# A nanobody against an ACT domain-containing protein

Our target is an ACT domain-containing protein from Hyphomicrobiales.

Here is the target sequence: MTGKTSLQDLLASMEPVLIDGEFAFATVDGIPDTIVPLMSFREKEGITIIADIGQLEAAGVAYSFRCRQITLNVHSSLEAVGFLAAITACLSEAGMGVNPISAFYHDHLFIAEQNAAEALARLRALSRQSGV

And here is the starting nanobody, numbered sequentially along the chain: QVQLQESGGGLVQAGGSLRLSCTASGRTSIIGAMGWFRQAPGKDREFVAAIIWNSGVTDNAGSVKGRFTISRDNAKNTVYLQMNSLKPEDTAVYYCAAIQGGPLRDEDRYLYWGQGTQVTVSS

The predicted pose of the binder on its target:
């Protein structure tokens, strides 16, 4: 039961925060100097980036999946088990997809713009349920 | 899968106008932008203009700036290329294309293409 207690502790303390700004996904061969991406990931086809929509448009870069960022304001281990699974299951039950990014200190969720408010509410409810 | 259907090509005298249309169908939710490319006989295909699907921000090649205008009708999933002050050097096959994401001028990033429509400008 110790692993589930650790998961419960992470869920109870995760403190979801909706970050200001509007973001989207794109792919480039090189990141334009005018773009400061939130995330970059090199693939065979190019560099995937998540960036501010205004920066993408100013650089003449088409984009997909207009989204908002929810940061889980807890320091989770990169070796944590089940945390993102619980998050994605919670949102999937409401029919919402999510693009999680596991960064060094926090997990960040990129959620379709129209779903962000509901996603935040559901994550907060999950956190409260886990607090017992 | 996105399908693109072009129309509006033809023969026109120098100084004249044409309006090209391109209607998208299928999984149009994945379209980040639509654009027009052209290929003159014996030349490489070149960028003409593009429009970002959700915002309407446009990019036009220098050779057509001020003469060509790209626009869109969201309700019809259609983009238009209004070509004014046509010159014989505008003679080409014009291709509509769609890109999910990436630099608007990068032809290699456009995954969906129409069959092309011939524009011929006579002197």
């Amino acid at each position: 039961m110790t692993g589930k207690t650790s998961l419960q502790d992470l869920l109870a303390s995760m403190e979801p925060v909706l970050i200001d700004g509007e973001f989207a996904f794109a792919t480039v061969d090189g990141i334009p100097d005018t773009i400061v991406p939130l995330m970059s990931f090199r693939e065979k086809e190019g560099i995937t980036i998540i960036a501010d929509i205004g920066q993408l448009e100013a650089a003449g870069v088409a984009y997909s999946f207009r989204c908002r960022q929810i940061t889980l304001n807890v320091h989770s281990s990169l070796e944590a088990v089940g945390f993102l699974a619980a998050i994605t299951a919670c949102l999937s039950e409401a029919g919402m997809g999510v693009n999680p990014i596991s960064a060094f200190y926090h997990d960040h969720l990129f959620i379709a713009e129209q779903n962000a408010a509901e996603a935040l509410a559901r994550l907060r409810a999950l956190s409260r349920q886990s607090g017992v | 899968q996105v399908q693109l259907q072009e129309s509006g090509g033809g023969l026109v005298q120098a100084g004249g106008s044409l309006r090209l249309s391109c209607t998208a169908s299928g999984r149009t939710s994945i379209i980040g932008a639509m654009g027009w490319f052209r290929q003159a006989p014996g030349k490489d295909r070149e960028f003409v203009a593009a429009i970002i699907w959700n915002s309407g921000v446009t990019d036009n090649a220098g050779s057509v700036k001020g003469r060509f205008t790209i626009s869109r009708d969201n309700a019809k999933n259609t983009v238009y290329l209004q070509m004014n002050s046509l010159k014989p050097e505008d003679t080409a096959v014009y291709y509509c294309a769609a890109i999910q994401g990436g630099p608007l001028r990068d032809e290699d990033r456009y995954l969906y293409w129409g069959q092309g429509t011939q524009v011929t400008v006579s002197s």

Every structure and binding outcome that follows is a computer prediction, with nothing measured.

## CDR2 and target Glu57

We begin with Ser55Arg, in the binder's CDR2 loop, where the serine hydrogen-bonds to target Glu57. Predicted affinity is far lower, so the starting design remains our baseline. The model can no longer place the nanobody reliably. Arginine's charge complements glutamate, but it may be too long for a spot that serine already reaches.

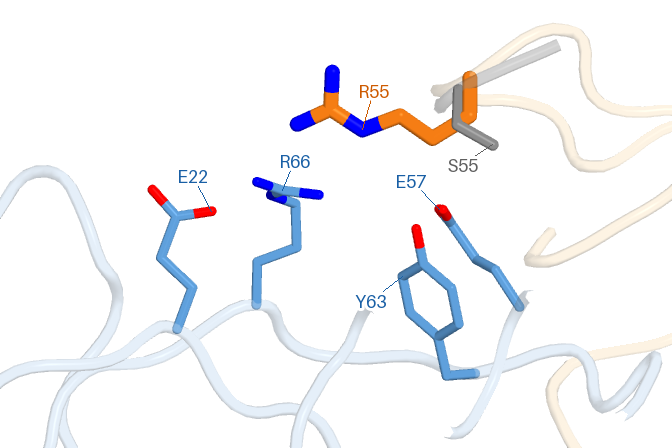
Ser55Arg is overlaid on the baseline pose near target Glu57, Tyr63 and Arg66, with the old side chain gray, the new one orange and target residues blue. The close-ups each come from a single predicted structure, whose polar contacts are dashed; the text goes by what most predictions agree on, which may be fewer bonds.

## CDR3 along target Gly60 and Ala62

Step two is Leu104Asn, in the binder's CDR3. The leucine makes a backbone-to-backbone hydrogen bond with target Gly60 and rests against Gly60 and Ala62. Predicted affinity falls sharply, and no dependable pose emerges. Asparagine is similar in size, so perhaps what is missing is leucine's nonpolar surface.

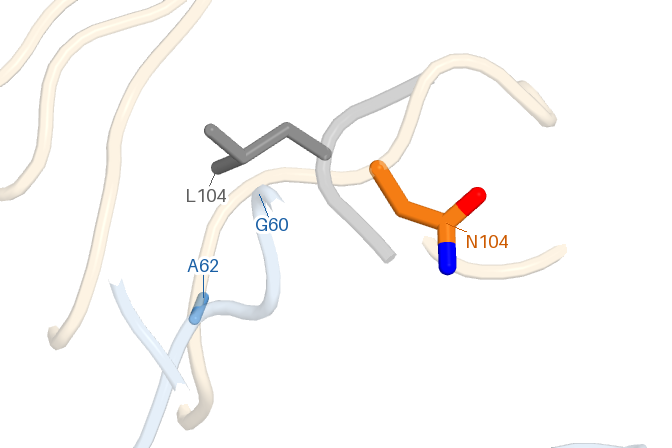
Leu104Asn is overlaid on the baseline pose beside target Gly60 and Ala62.

Next, Leu104Phe offers an aromatic ring to that same patch. We get much lower predicted affinity, with the binding geometry uncertain. Being hydrophobic is apparently not enough, and a broad, rigid ring may fit this loop poorly.

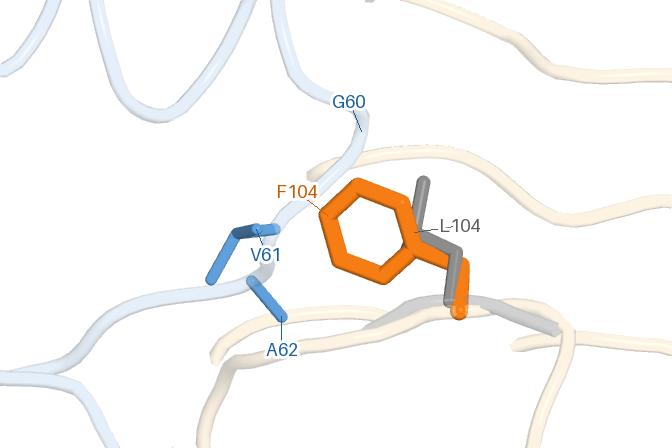
Leu104Phe is superimposed on the baseline near target Gly60, Val61 and Ala62.

Leu104His puts a smaller, more polar ring where the leucine meets target Gly60 and Ala62. Again predicted affinity is far lower. There is no trustworthy complex to inspect, but histidine plausibly mismatches in both shape and polarity.

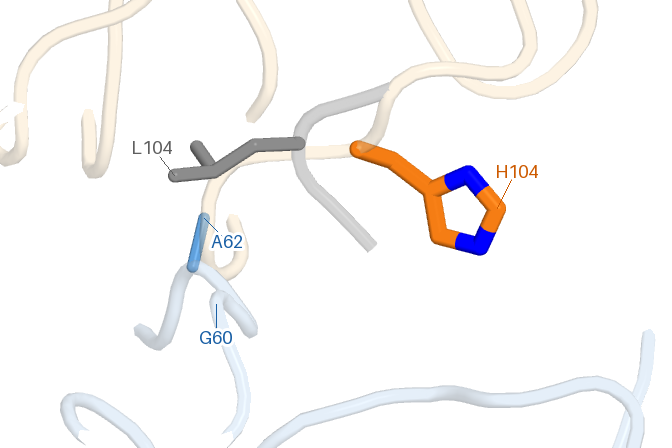
Leu104His appears in the baseline pose with target Gly60 and Ala62.

With Leu104Gln, that leucine contact passes to a flexible amide. The result is a steep drop in predicted affinity and an unsettled pose. Extra reach and flexibility do not seem to compensate for a polar tip.

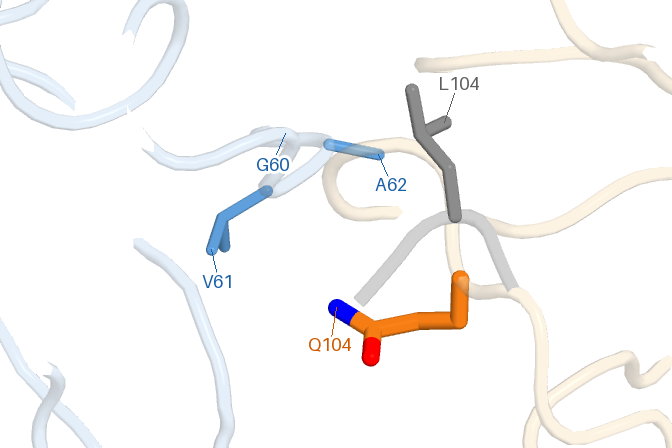
Leu104Gln is laid over the baseline beside target Gly60, Val61 and Ala62.

Leu104Gly removes the side chain that lies against the target loop. Predicted affinity ends up far below the baseline, with no reliable placement. Glycine could in principle still make the backbone hydrogen bond, which suggests that the side chain matters, for packing or for steadying CDR3.

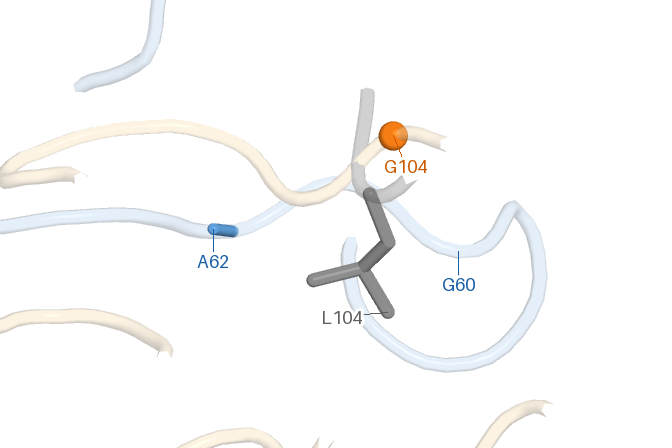
Leu104Gly is shown on the baseline pose facing target Gly60 and Ala62.

Leu104Ser brings a small hydroxyl side chain to the leucine's place by target Gly60 and Ala62. Here too predicted affinity is much lower, and the pose is doubtful. Serine probably supplies too little nonpolar surface. The baseline keeps its leucine.

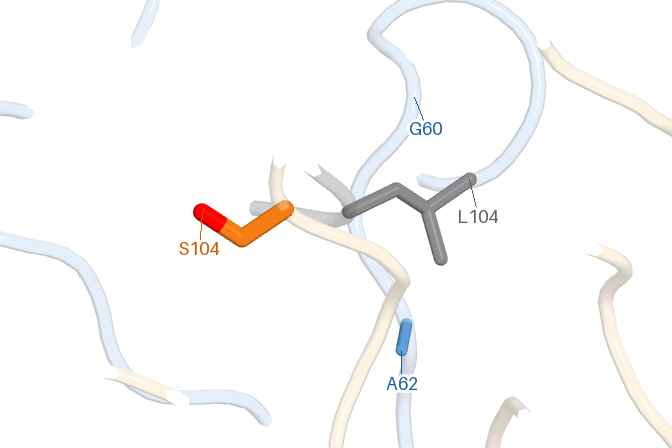
Leu104Ser is superimposed on the baseline next to target Gly60 and Ala62.

Now we move along CDR3 to Gly102His. This glycine's backbone hydrogen-bonds to the backbone of target Ala62. The substitution lowers predicted affinity greatly, and the model finds no convincing arrangement. Such a close approach between backbones may leave no room for a ring, or may need glycine's freedom to bend.

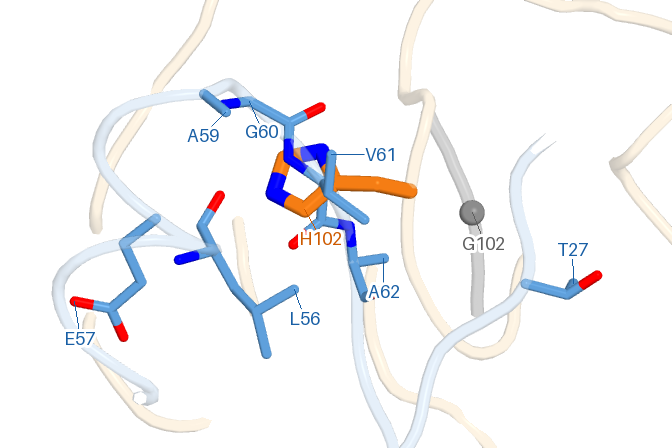
Gly102His is overlaid on the baseline pose among target residues including Thr27, Glu57, Gly60 and Ala62.

## CDR1 beside target Ala62

Step nine is Ala33Ile, in the binder's CDR1, where the alanine only grazes target Ala62. Predicted affinity comes out far lower. With no reliable pose, we can only infer that isoleucine crowds the target or disturbs the binder's own loops.

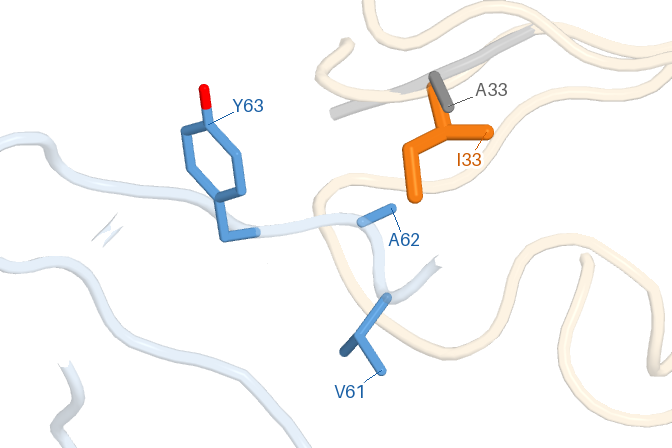
Ala33Ile is laid onto the baseline pose near target Val61, Ala62 and Tyr63.

## CDR3 at target Asp29 and Ser64

Arg109Leu replaces a CDR3 arginine that leans on target Thr27, forms a salt bridge with Asp29 and hydrogen-bonds to the backbone of Glu45. Predicted affinity is lower, and the placement becomes uncertain. Leucine's side chain offers neither a charge nor a hydrogen-bond donor, which likely accounts for the loss.

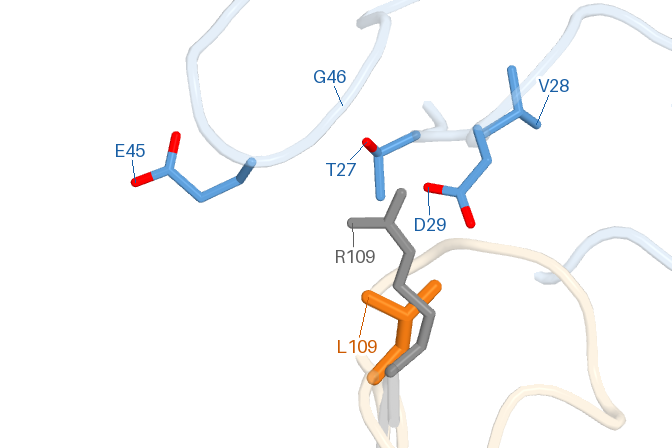
Arg109Leu is shown with target Thr27, Asp29 and Glu45.

Gln100Gly, also in CDR3, changes a residue whose backbone hydrogen-bonds to target Ser64. Predicted affinity is higher, and this design becomes the baseline. Glycine makes the same bond, so the contacts at this position do not explain the gain. Possibly the loop settles more easily without the side chain.

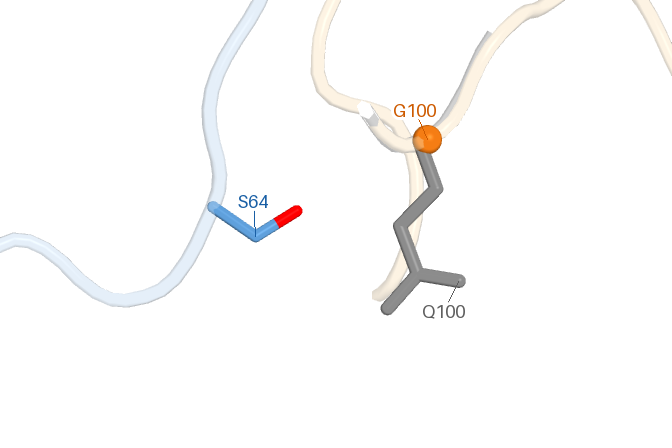
Gln100Gly is shown beside target Ser64.

## Back to CDR2 and target Glu57

With Gly100 in place, we revisit Ser55Arg, again replacing the serine that bonds to target Glu57. Predicted affinity is far below the new baseline, and the pose is unresolved. The change in CDR3 apparently does nothing to accommodate arginine here.

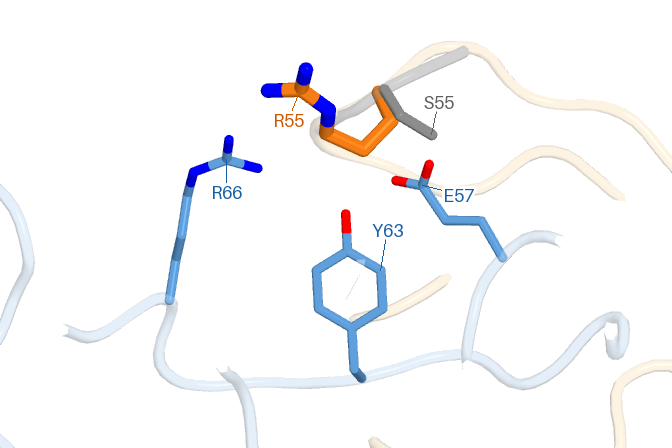
Ser55Arg is overlaid on the baseline pose with target Glu57, Tyr63 and Arg66.

## CDR3 around target Thr27

Step thirteen is Arg109Lys. In this baseline, the binder's arginine lies against target Thr27 and Val28, besides bonding to Asp29 and the Glu45 backbone. Predicted affinity goes down. Lysine keeps the salt bridge and the hydrogen bond but loses the packing, so arginine's broad, flat end seems to contribute more than charge.

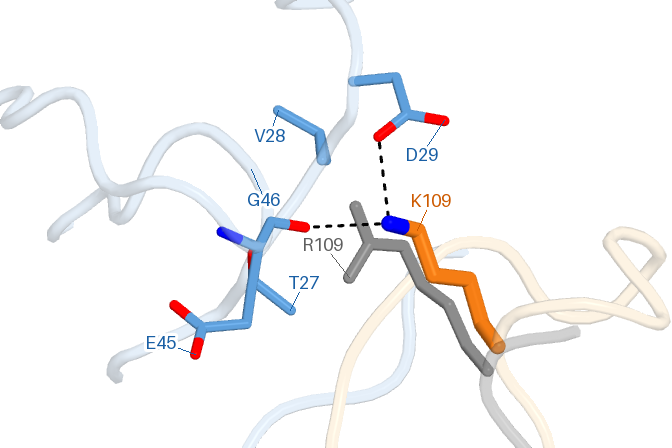
Arg109Lys is shown with target Thr27, Val28, Asp29 and Glu45.

Gly101Asn adds a side chain where the binder only brushes target Thr27, Ala62 and Tyr63. We get higher predicted affinity, and Asn101 joins Gly100 in the baseline. The asparagine nestles against target Ala26 and Tyr63 and hydrogen-bonds to both the backbone and the side chain of Thr27. A short amide can donate and accept hydrogen bonds, and it probably helps by filling unused space beside polar partners.

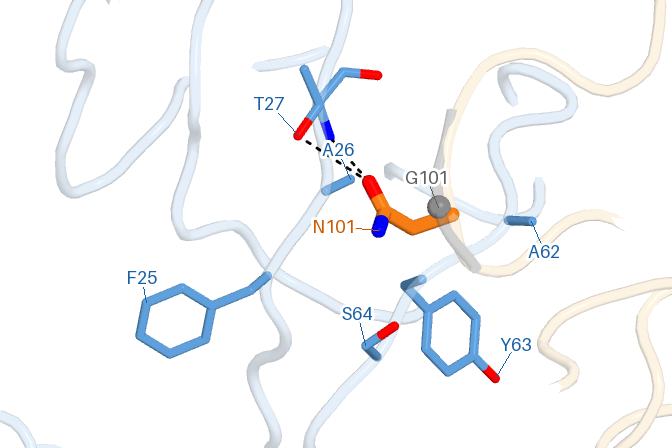
Gly101Asn is shown among target residues including Ala26, Thr27 and Tyr63.

## CDR2 and CDR1 near target Tyr63

Ser55Glu puts an acid in place of the binder serine that hydrogen-bonds to target Glu57. Predicted affinity drops a long way, and no credible pose remains. Repulsion between the glutamates is plausible, but since arginine also fares badly, length may be the shared problem.

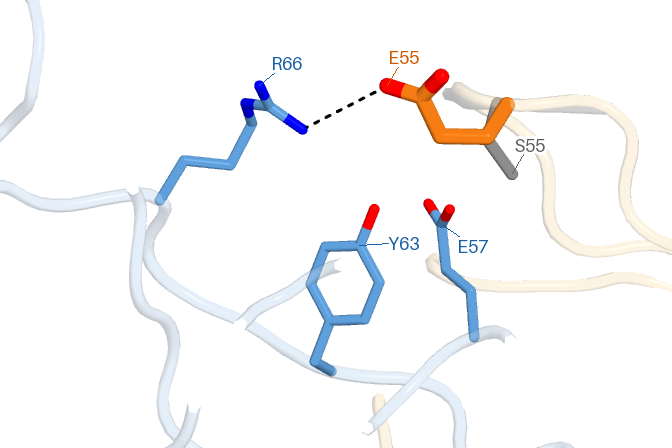
Ser55Glu is shown with target Glu57, Tyr63 and Arg66.

Ala33Pro takes us back to the binder alanine in light contact with target Ala62. Predicted affinity is much lower, with the complex poorly defined. Proline restricts the backbone and removes its amide hydrogen, which may distort CDR1. Taken with isoleucine, this suggests a position with little tolerance for a change of shape.

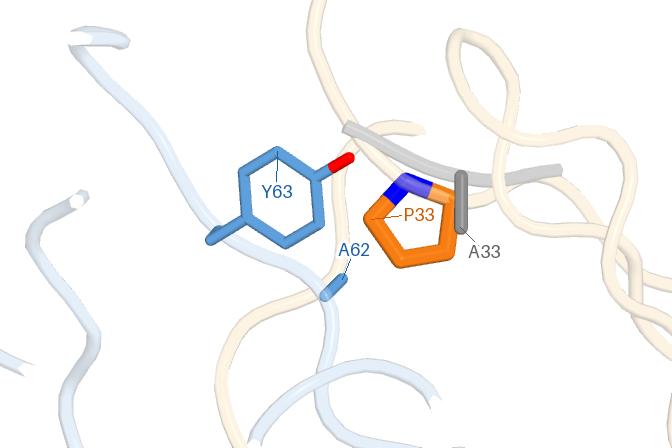
Ala33Pro is superimposed on the baseline near target Ala62 and Tyr63.

## CDR3 at target Asp29 and Gly60

We return to Arg109Lys, now with Asn101 present. The arginine touches target Thr27, pairs with Asp29 and bonds to the Glu45 backbone. Once more, predicted affinity is lower. Lysine retains only the salt bridge, and although binder Leu104 picks up contact with target Ala62, that apparently does not make up the difference.

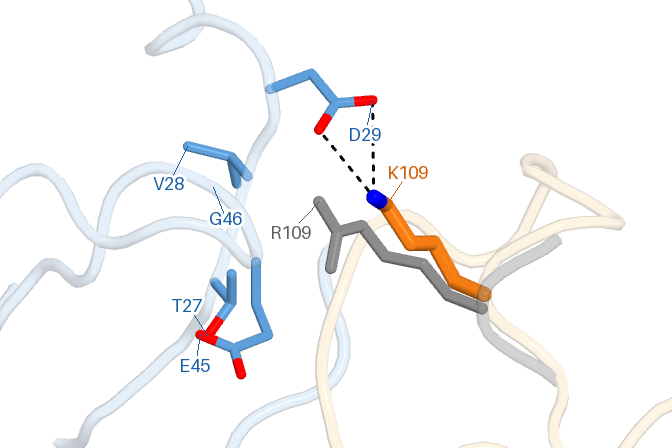
Arg109Lys is shown near target Thr27, Asp29 and Glu45.

Leu104Val shortens the binder leucine, which in this baseline sits against target Gly60 and shares a backbone hydrogen bond with it. Predicted affinity is lower, so leucine stays. Valine preserves those interactions, but elsewhere binder Ile52 loses its packing against target Tyr63. A shorter aliphatic side chain may hold the pose while subtly shifting how the nanobody sits.

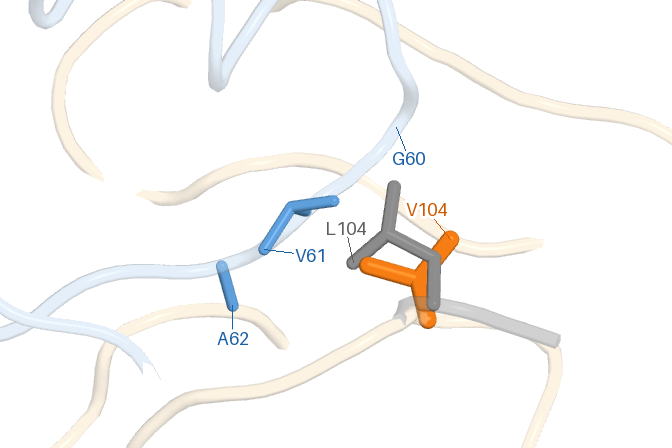
Leu104Val is shown beside target Gly60, Val61 and Ala62.

## The interface as a whole

The best design carries Gln100Gly and Gly101Asn. Its predicted affinity is far higher than that of the starting nanobody, though the modelled interface is only moderately confident.

Here is its sequence: QVQLQESGGGLVQAGGSLRLSCTASGRTSIIGAMGWFRQAPGKDREFVAAIIWNSGVTDNAGSVKGRFTISRDNAKNTVYLQMNSLKPEDTAVYYCAAIGNGPLRDEDRYLYWGQGTQVTVSS

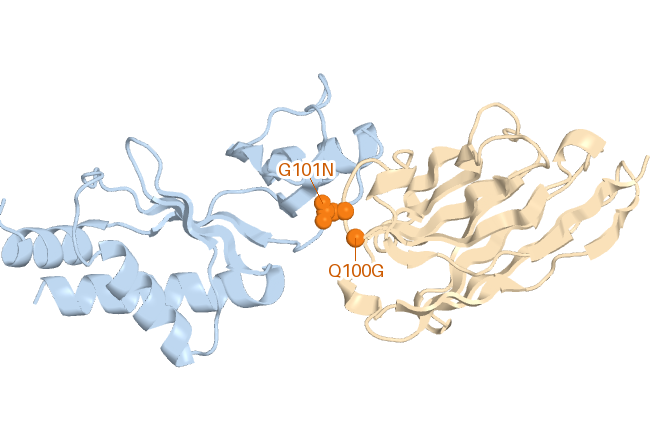
The final complex shows the target in pale blue and the binder in pale orange, with Gln100Gly and Gly101Asn as orange spheres.

So what does this target want from a binder? The predictions favor a CDR3 that lays its backbone along the target loop from Gly60 to Ser64, bonding through binder positions 100, 102 and 104. Among the residues tried, they prefer glycine at 100 and 102, and at 101 an asparagine whose amide reaches target Thr27. At 104 they favor leucine's aliphatic shape, and at 109 an arginine, which combines a charge for target Asp29 with packing and hydrogen bonding.

Outside CDR3, the predictions favor keeping binder Ala33 and Ser55 small, with the serine hydrogen-bonded to target Glu57. Binder Ile52, Val57 and Pro103 add packing, and Asp106 sits near the like charge of target Asp29, but no step tests these positions.

What the predictions disfavor in the binder is a long, charged side chain at 55, isoleucine or proline at 33, histidine's bulk at 102, and a polar, aromatic or shortened residue at 104. Even conservative swaps, valine at 104 or lysine at 109, lower predicted affinity, so shape appears to matter here alongside charge and polarity.